Mutating a helical minibinder against a DUF4178 domain

The surface that the binder covers on its target, a DUF4178 domain-containing protein from Micrococcales, is made mostly of loops, with a few strand residues among them. It offers aromatic rings to lean on, acidic side chains to pair with, and glycine-rich stretches whose backbone is open to hydrogen bonds.

Target sequence: MRAQLRASQVAPGAVLEIEGQPRRVIGSLRFVMEGRDWREHCLETGSGPHEWLSIRPRGGPSIVHWTPRYDLFGDPDPAGMTMDGREWAFDDAGHATYTGTGDTGTGERGSCDYVEYVEADGSGGLLVFESFDGGVWEVSVGRHLDPASVRGYARPPATDA

Starting binder, 63 residues: LNIELTRKEFDILYRAMLKMFKDTFQPPKENPTNAEERKVEAWELFDMLRRVFRKNRARLNAQ

The predicted pose of the binder on its target:
């Protein structure tokens, strides 16, 4: 029997079983700002862009699966956004510092400005703009995952015999 | 991919990369038949380039 990792123990080399599918973590970012501390894990990809899973354990875990949208351009509007044919209501913004381990596609440390939105129709869709180290705004779309559908292990699950 | 750029190289190439991203995602003028295939190839390339430029911006900002 393999022991499951706590959210704080997830690191590069771990495997996250996400809705029954194993995904290997290749890099991890820890973001810190006043009153907040959370992590984002870069998932190994066979093809297509690297996807990310964010975990915010404070006040009960919040787990979001993020897919980068390199085809979406623009600056975040604090009054709300129309983007990707959807309406997005402002939710949160901030400036965090980050440190990384493994293959994150970022520096080892730096800062990130972010602006987050929730879809106005109540579907639970998420949109985020991130500016790493003063760079251009990068867009991702996200969805909440049921915490019960995400399990972490220090290494790949053993193959069934 | 670990490519280190000078500040001047970064400034020039980053702007060129951003233009390339925007041009790639413009709707095709004609024959959209292979548009989805081109988009898939572009996603992998742009993910790789984004990672390279994020690393360089962080490094150059530190010194």
């Amino acid at each position: 029997m393999r022991a499951q990792l706590r959210a704080s123990q997830v690191a590069p080399g771990a495997v996250l079983e996400i809705e029954g599918q194993p995904r290997r973590v290749i890099g991890s970012l820890r973001f810190v700002m006043e009153g907040r501390d959370w992590r984002e894990h870069c998932l190994e990809t066979g093809s297509g862009p690297h996807e990310w899973l964010s975990i915010r354990p404070r006040g009960g875990p919040s787990i979001v699966h993020w897919t980068p949208r390199y085809d979406l351009f623009g600056d975040p509007d604090p009054a709300g956004m129309t983007m990707d044919g959807r309406e997005w209501a402002f939710d949160d913004a901030g400036h965090a510092t980050y440190t990384g381990t493994g293959d994150t596609g970022t520096g080892e440390r730096g800062s990130c400005d972010y602006v987050e939105y929730v879809e106005a129709d109540g579907s639970g869709g998420l949109l985020v703009f991130e500016s790493f180290d003063g760079g251009v705004w990068e867009v991702s779309v996200g969805r909440h995952l049921d915490p019960a559908s995400v399990r972490g292990y220090a290494r790949p699950p053993a193959t069934d015999a | 991919l670990n490519i280190e750029l000078t500040r001047k190289e970064f400034d020039i190439l980053y702007r060129a990369m951003l233009k390339m991203f925007k041009d790639t995602f413009q709707p095709p003028k004609e024959n959209p038949t292979n548009a989805e295939e081109r988009k898939v190839e572009a996603w992998e390339l742009f993910d790789m380039l984004r990672r390279v430029f994020r690393k360089n911006r962080a490094r150059l900002n530190a010194q």

All structures and binding outcomes here are computed predictions, and none is a measurement.

In the starting model, the binder's first helix lies against target Val136, Phe73, Tyr70 and Asp71. Its second helix also meets target Tyr70, and reaches the target loops around His50, Gly105 and Asp133, as well as Glu138 on a strand. Each step mutates the binder and compares it with the reference, the best design so far, which at first is the starting binder.

Step 1. Suppose the reference acquires Glu44→Asp, Arg50→Pro and Lys55→Arg: which way does predicted binding move? Result: Downward, most likely, and by a long way. In the reference, these second-helix residues all touch the target: Glu44 at target Ser47 and Gly48, Arg50 at target Tyr70 and Glu138, and Lys55 at target Gly105 and Thr106. The variant cannot be placed reliably, so its contacts are unknown. Proline is a natural suspect, since it lacks the amide hydrogen that a helix needs, but the three mutations are not separated here.

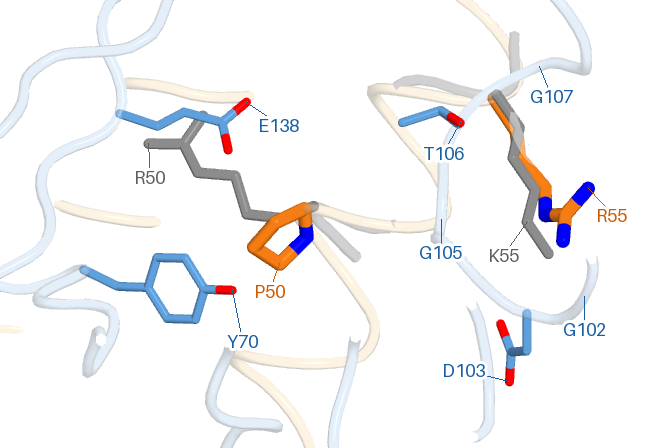
Binder Lys55→Arg and Arg50→Pro near target Tyr70, Gly105, Thr106 and Glu138, with old side chains in gray, new ones in orange and target residues in blue. Each close-up shows one of several predicted models, with close polar atoms joined by dashes; the description keeps to bonds found in a majority of the models.

Step 2. Is modelled binding preserved, improved or reduced following Phe46→Tyr, Arg54→Val and Ala58→Thr? Result: Greatly reduced. On the second helix, Phe46 rests against target Tyr70, while Ala58 only grazes the target. Binder Arg54 hydrogen-bonds to target Tyr70 and the Gly105 backbone, and forms a salt bridge with target Glu138. A short, nonpolar valine cannot supply those bonds, which may explain the loss, although no dependable pose emerges and the other mutations may contribute.

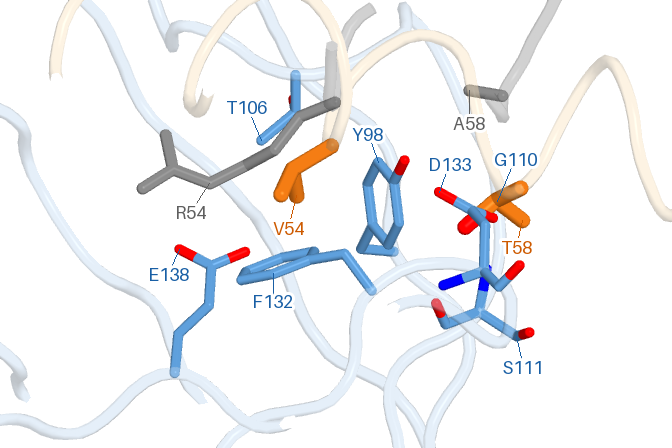
Binder Arg54→Val and Ala58→Thr, laid onto the reference pose, near target Tyr98, Thr106, Phe132, Asp133 and Glu138.

Step 3. Do Phe21→Trp, Glu44→Gln and Arg54→Lys make the predicted association less stable? Result: Yes, it is predicted to be far less stable. Binder Phe21, on the first helix, leans on target Phe73, and Glu44 hydrogen-bonds to the backbone of target Gly48. Each swap looks mild, yet tryptophan adds bulk, glutamine removes a charge, and lysine lacks the branched tip that lets Arg54 engage several partners. Without a trustworthy model of this complex, we cannot say which matters most.

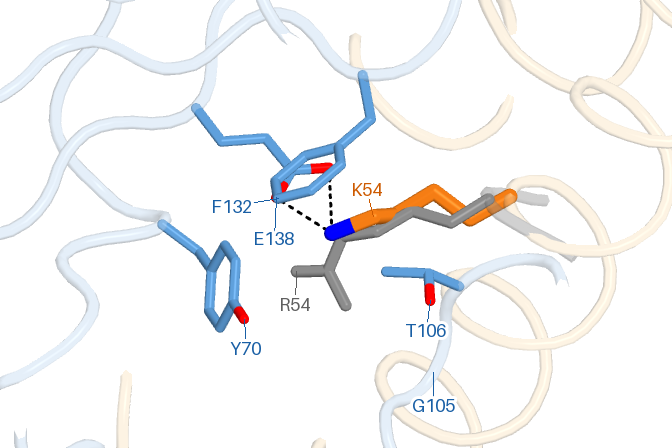
Binder Arg54→Lys beside target Tyr70, Gly105, Thr106, Phe132 and Glu138.

Step 4. If the reference takes on Arg50→Asn, Arg51→Met and Asn61→Arg, where is binding expected to go? Result: Steeply downward, most likely. In the reference, Arg51 lies against target His50 and Gly105 and forms a salt bridge with target Asp103. Farther along the second helix, Asn61 hydrogen-bonds to the backbone of target Asp133. Methionine cannot keep the salt bridge, and asparagine has less reach than Arg50. Any of the three mutations could be costly, and the variant's position on the target is too uncertain to decide among them.

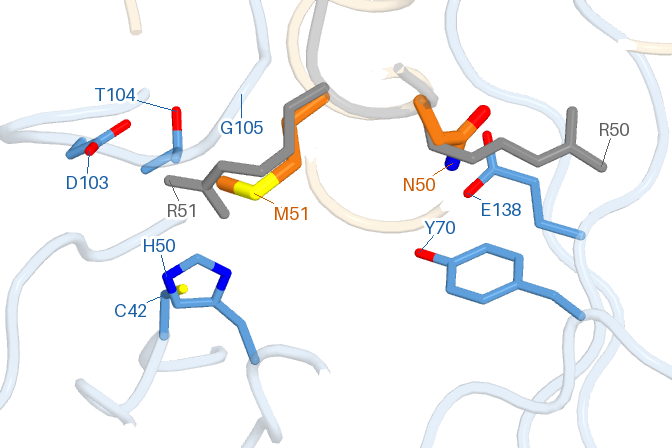
Binder Arg51→Met and Arg50→Asn near target His50, Tyr70, Asp103, Gly105 and Glu138.

Step 5. Does Asp47→Lys alone preserve, improve or reduce computed binding? Result: It reduces it sharply. Binder Asp47, on the second helix, sits against target Pro49 and hydrogen-bonds to target Tyr70 and to the side chain and backbone of target His50. A short carboxylate suits a site that offers hydrogen-bond donors. Lysine is longer, positive and unable to accept those bonds, which plausibly explains why no convincing complex is found. The starting binder remains the reference.

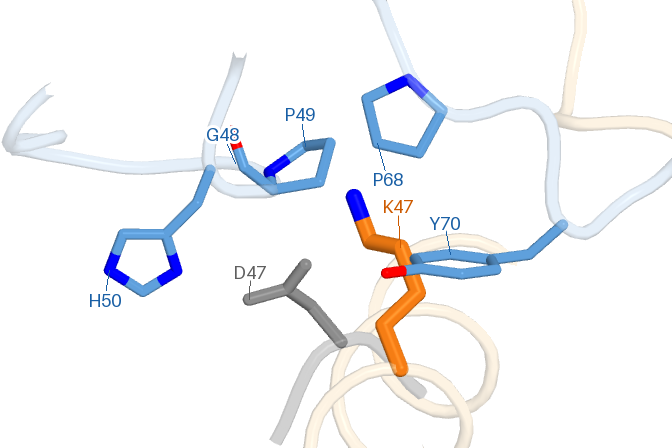
Binder Asp47→Lys, laid onto the reference pose, beside target Pro49, His50 and Tyr70.

Step 6. Does Phe21→Gln destabilize the modelled complex? Result: No, association is predicted to become much more stable. Like phenylalanine, Gln21 lies against target Phe73, but its amide also hydrogen-bonds to the backbone of target Tyr70. Elsewhere, binder Arg50 gains a salt bridge with target Glu138, binder Trp43 loses touch with target Pro68 and Tyr70, and binder Arg51 loses its bond to the target Asp103 backbone. The likely lesson is that this position rewards a side chain able to reach the backbone beside the ring. The Gln21 design becomes the reference.

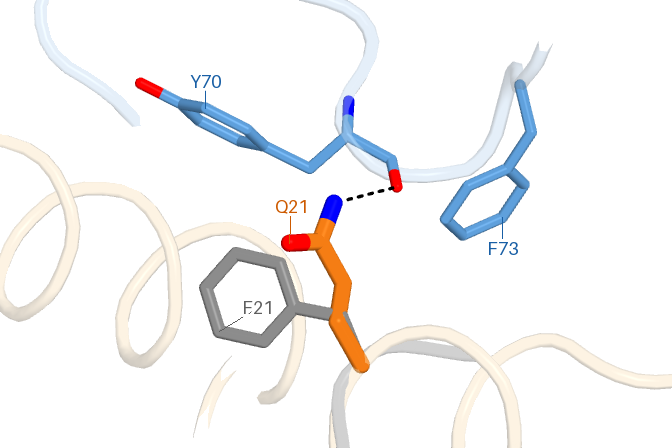
Binder Phe21→Gln beside target Tyr70 and Phe73.

Step 7. Imagine the new reference with Gln21→Leu: in which direction does predicted binding shift? Result: Downward, most likely. Leucine touches target Tyr70 and Phe73, but has no polar group for the backbone hydrogen bond. Binder Arg54 also loses its bond to target Tyr70. Since both phenylalanine and leucine fare worse than glutamine, nonpolar contact alone seems a poor substitute for the amide. Gln21 stays.

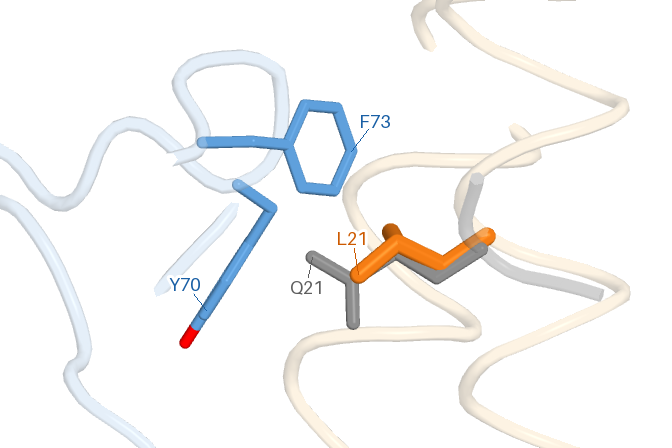
Binder Gln21→Leu beside target Tyr70 and Phe73.

Step 8. Is predicted binding preserved, improved or reduced after Arg50→Met? Result: Preserved. Methionine keeps arginine's contact with target Tyr70 and Glu138 while giving up the salt bridge to the latter. This suggests that the long body of the side chain matters more here than its charge. With no clear gain, the reference keeps Arg50.

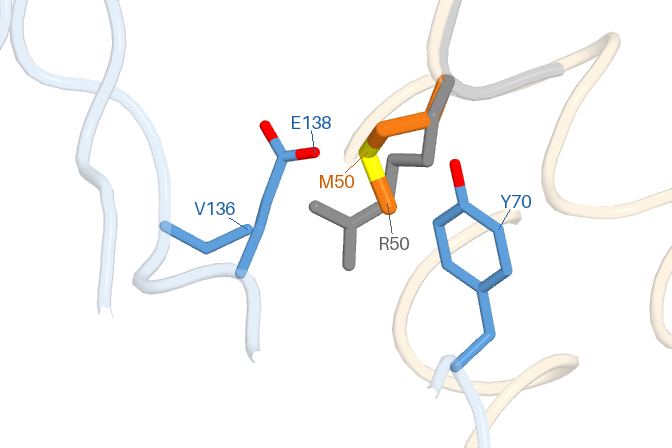
Binder Arg50→Met near target Tyr70, Val136 and Glu138.

Step 9. Does Arg51→Gly make the computed association less stable? Result: Yes, by a large margin. Glycine removes the entire side chain that lies along target His50 and Gly105 and pairs with target Asp103, and the variant has no reliable pose. Because this mutation comes alone, it shows that position 51 matters. The cause may be the missing contacts, glycine's tendency to loosen a helix, or both.

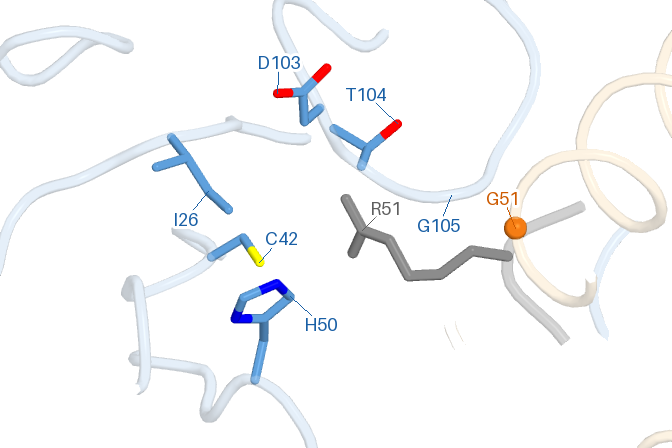
Binder Arg51→Gly near target His50, Asp103, Thr104 and Gly105.

Step 10. Were the reference to acquire Leu18→Lys, Arg50→Tyr and Arg51→Gln, how would modelled binding move? Result: Far downward, in all likelihood. Binder Leu18, on the first helix, makes a hydrophobic contact with target Val136, where a charge seems ill suited. Tyrosine puts a rigid ring in place of flexible Arg50, and glutamine cannot reproduce Arg51's salt bridge with target Asp103. The new contacts cannot be read with confidence, so all of these remain possible causes.

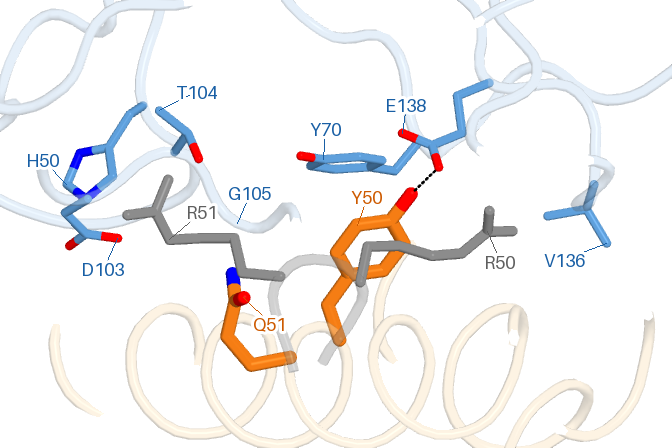
Binder Arg50→Tyr and Arg51→Gln near target His50, Tyr70, Asp103, Val136 and Glu138.

Step 11. Following Asp47→Tyr, is binding expected to be preserved, improved or reduced? Result: Reduced, and heavily. Tyrosine can hydrogen-bond, but its hydroxyl sits at the far end of a large ring, probably beyond the spot where aspartate meets target His50 and Tyr70. As with lysine, no credible placement emerges. Together, these variants suggest that the site calls for a small hydrogen-bond acceptor.

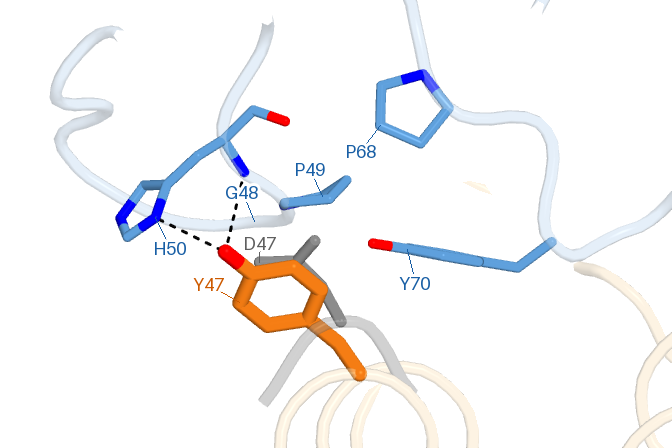
Binder Asp47→Tyr beside target Pro49, His50, Pro68 and Tyr70.

Step 12. Does Trp43→His weaken the predicted association? Result: No, the modelled complex becomes more stable. Trp43, on the second helix, rests against target Pro49, Arg69 and Asp71. Histidine keeps these neighbours, adds target Tyr70, and hydrogen-bonds to that residue's backbone and to target Asp71. Binder Val40 also comes against target Ser47, and binder Arg51 regains its bond to the target Asp103 backbone. A smaller, more polar ring apparently fits this loop better. His43 joins Gln21 in the reference.

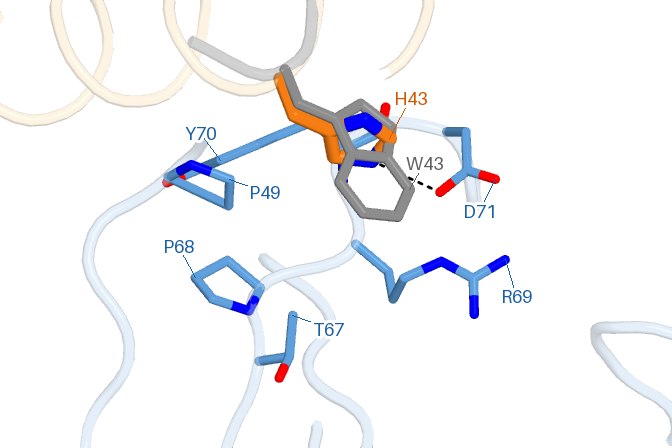
Binder Trp43→His beside target Pro49, Arg69, Tyr70 and Asp71.

Step 13. Give this reference Asp47→Leu, Arg51→Met and Lys55→Met: which way does computed binding go? Result: Most likely a long way down. Three charged residues of the second helix become nonpolar, and the variant cannot be positioned with any certainty. Leucine cannot make Asp47's hydrogen bonds to target His50 and Tyr70, nor methionine Arg51's salt bridge to target Asp103. The loss agrees with the single mutations at those positions, but reveals nothing separate about Lys55, which lies along target Gly105 and Thr106.

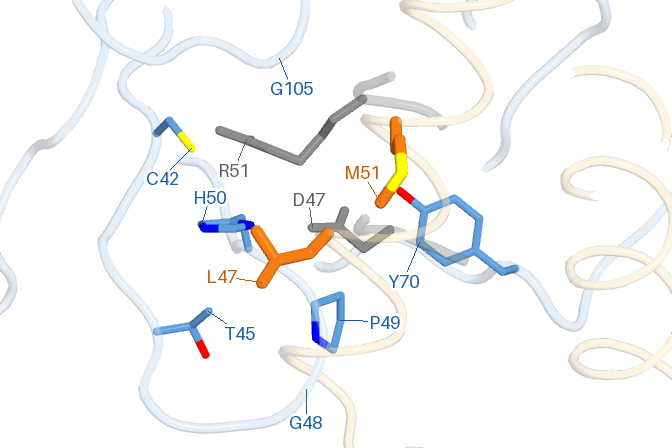
Binder Arg51→Met and Asp47→Leu, laid onto the reference pose, near target Pro49, His50, Tyr70 and Gly105.

Step 14. With His43 now present, is modelled binding preserved, improved or reduced by Arg50→Met? Result: Preserved. Methionine again stays against target Tyr70 and Glu138 without the salt bridge. Nearby, binder Arg54 gains contact with target Gly105, while binder Arg51 loses its bond to the target Asp103 backbone. The charge at position 50 looks dispensable in this setting too, and the reference is unchanged.

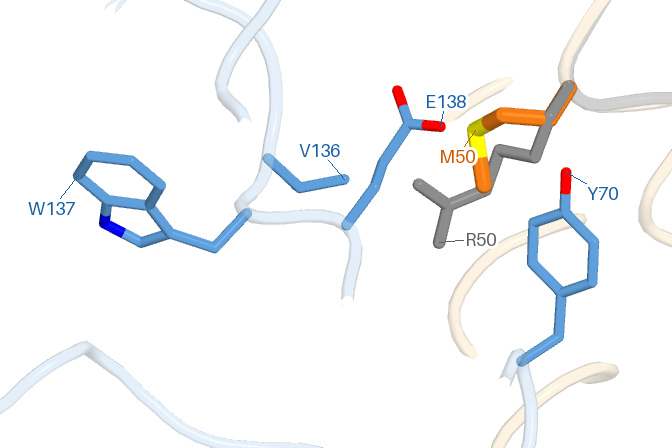
Binder Arg50→Met near target Tyr70, Val136, Trp137 and Glu138.

Step 15. Do Pro27→Asp, Pro28→Ile and Arg50→Met together make the predicted association less stable? Result: No, it is predicted to become more stable. Binder positions 27 and 28, in the first helix, have no lasting contact with the target before or after. Met50 keeps its place against target Tyr70 and Glu138, and binder Arg54 gains contact with target Gly105. Meanwhile, binder Phe25 leaves target Phe73, and binder Glu44 and Arg51 lose their bonds to the target backbone. These contacts do not explain the gain. Since Arg50→Met alone changes little, replacing the prolines may help the helix, possibly in concert with methionine. All three mutations enter the reference.

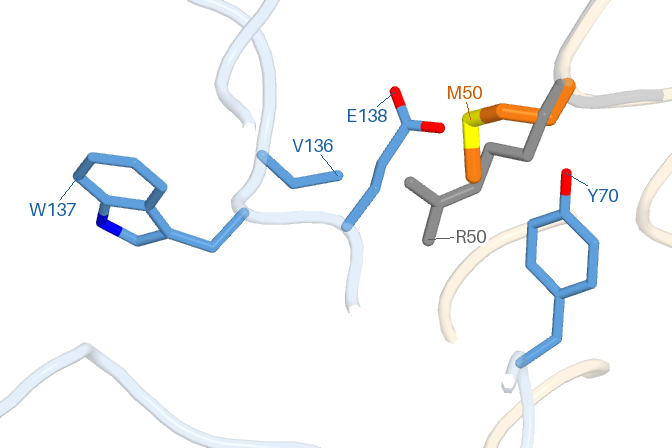
Binder Arg50→Met with target Tyr70, Val136, Trp137 and Glu138 around it.

Step 16. If the reference acquires Lys22→Arg, where does predicted binding move? Result: Probably nowhere; it stays about level. Either residue, on the first helix, lies against target Phe73. Both are long and positive, and arginine finds no additional partner, so they appear interchangeable here. Lys22 is retained.

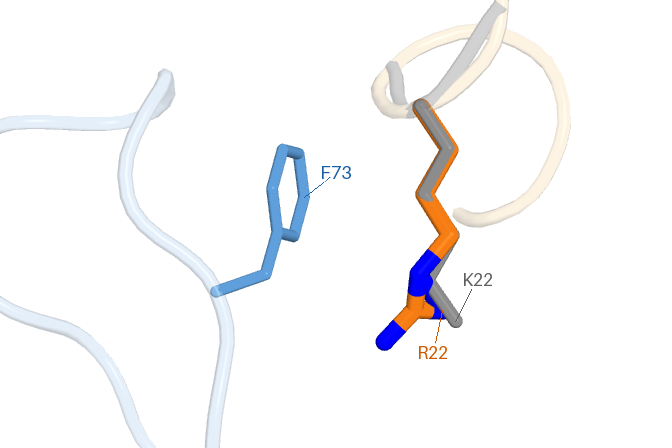
Binder Lys22→Arg beside target Phe73.

The best design overall is the reference from step 15, carrying Phe21→Gln, Pro27→Asp, Pro28→Ile, Trp43→His and Arg50→Met. It is predicted to bind far better than the starting binder, and its interface is modelled with confidence.

Final sequence: LNIELTRKEFDILYRAMLKMQKDTFQDIKENPTNAEERKVEAHELFDMLMRVFRKNRARLNAQ

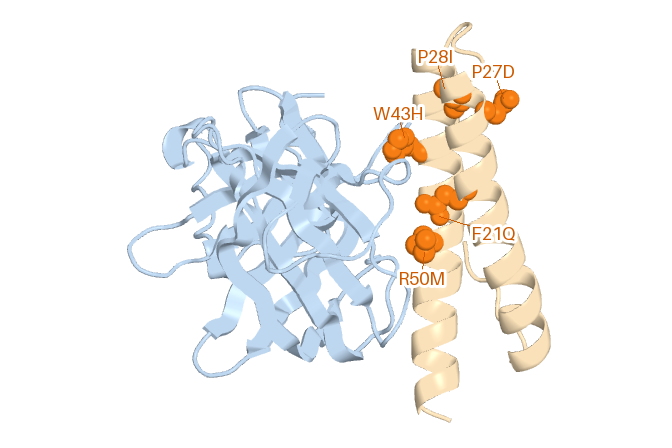
The whole final complex, with the target in pale blue, the binder in pale orange and the side chains that differ from the start as orange spheres.

What, then, does this target want from a binder? The predictions favor well-placed polar side chains around target Tyr70: glutamine at binder position 21 and histidine at 43 to bond with its backbone, and a compact aspartate at 47 to link it with target His50. They also favor keeping binder Arg51 against target Asp103 and binder Arg54 against target Glu138, although the case for Arg54 rests on its contacts and on combined mutations. Around these, binder Tyr14 and Leu18 cover target Val136, and binder Phe25 and Phe46 flank target Tyr70, though none of them is tested alone.

The predictions allow arginine or methionine at binder position 50 and lysine or arginine at 22, and they favor Asp27 and Ile28 over prolines in the company of Met50. They argue against a long or bulky residue at 47, against stripping away the side chain at 51 and, less directly, against proline within the second helix. They also argue against hydrophobic side chains at 21 and 43, where polar ones can keep the packing and hydrogen-bond to the target's backbone as well.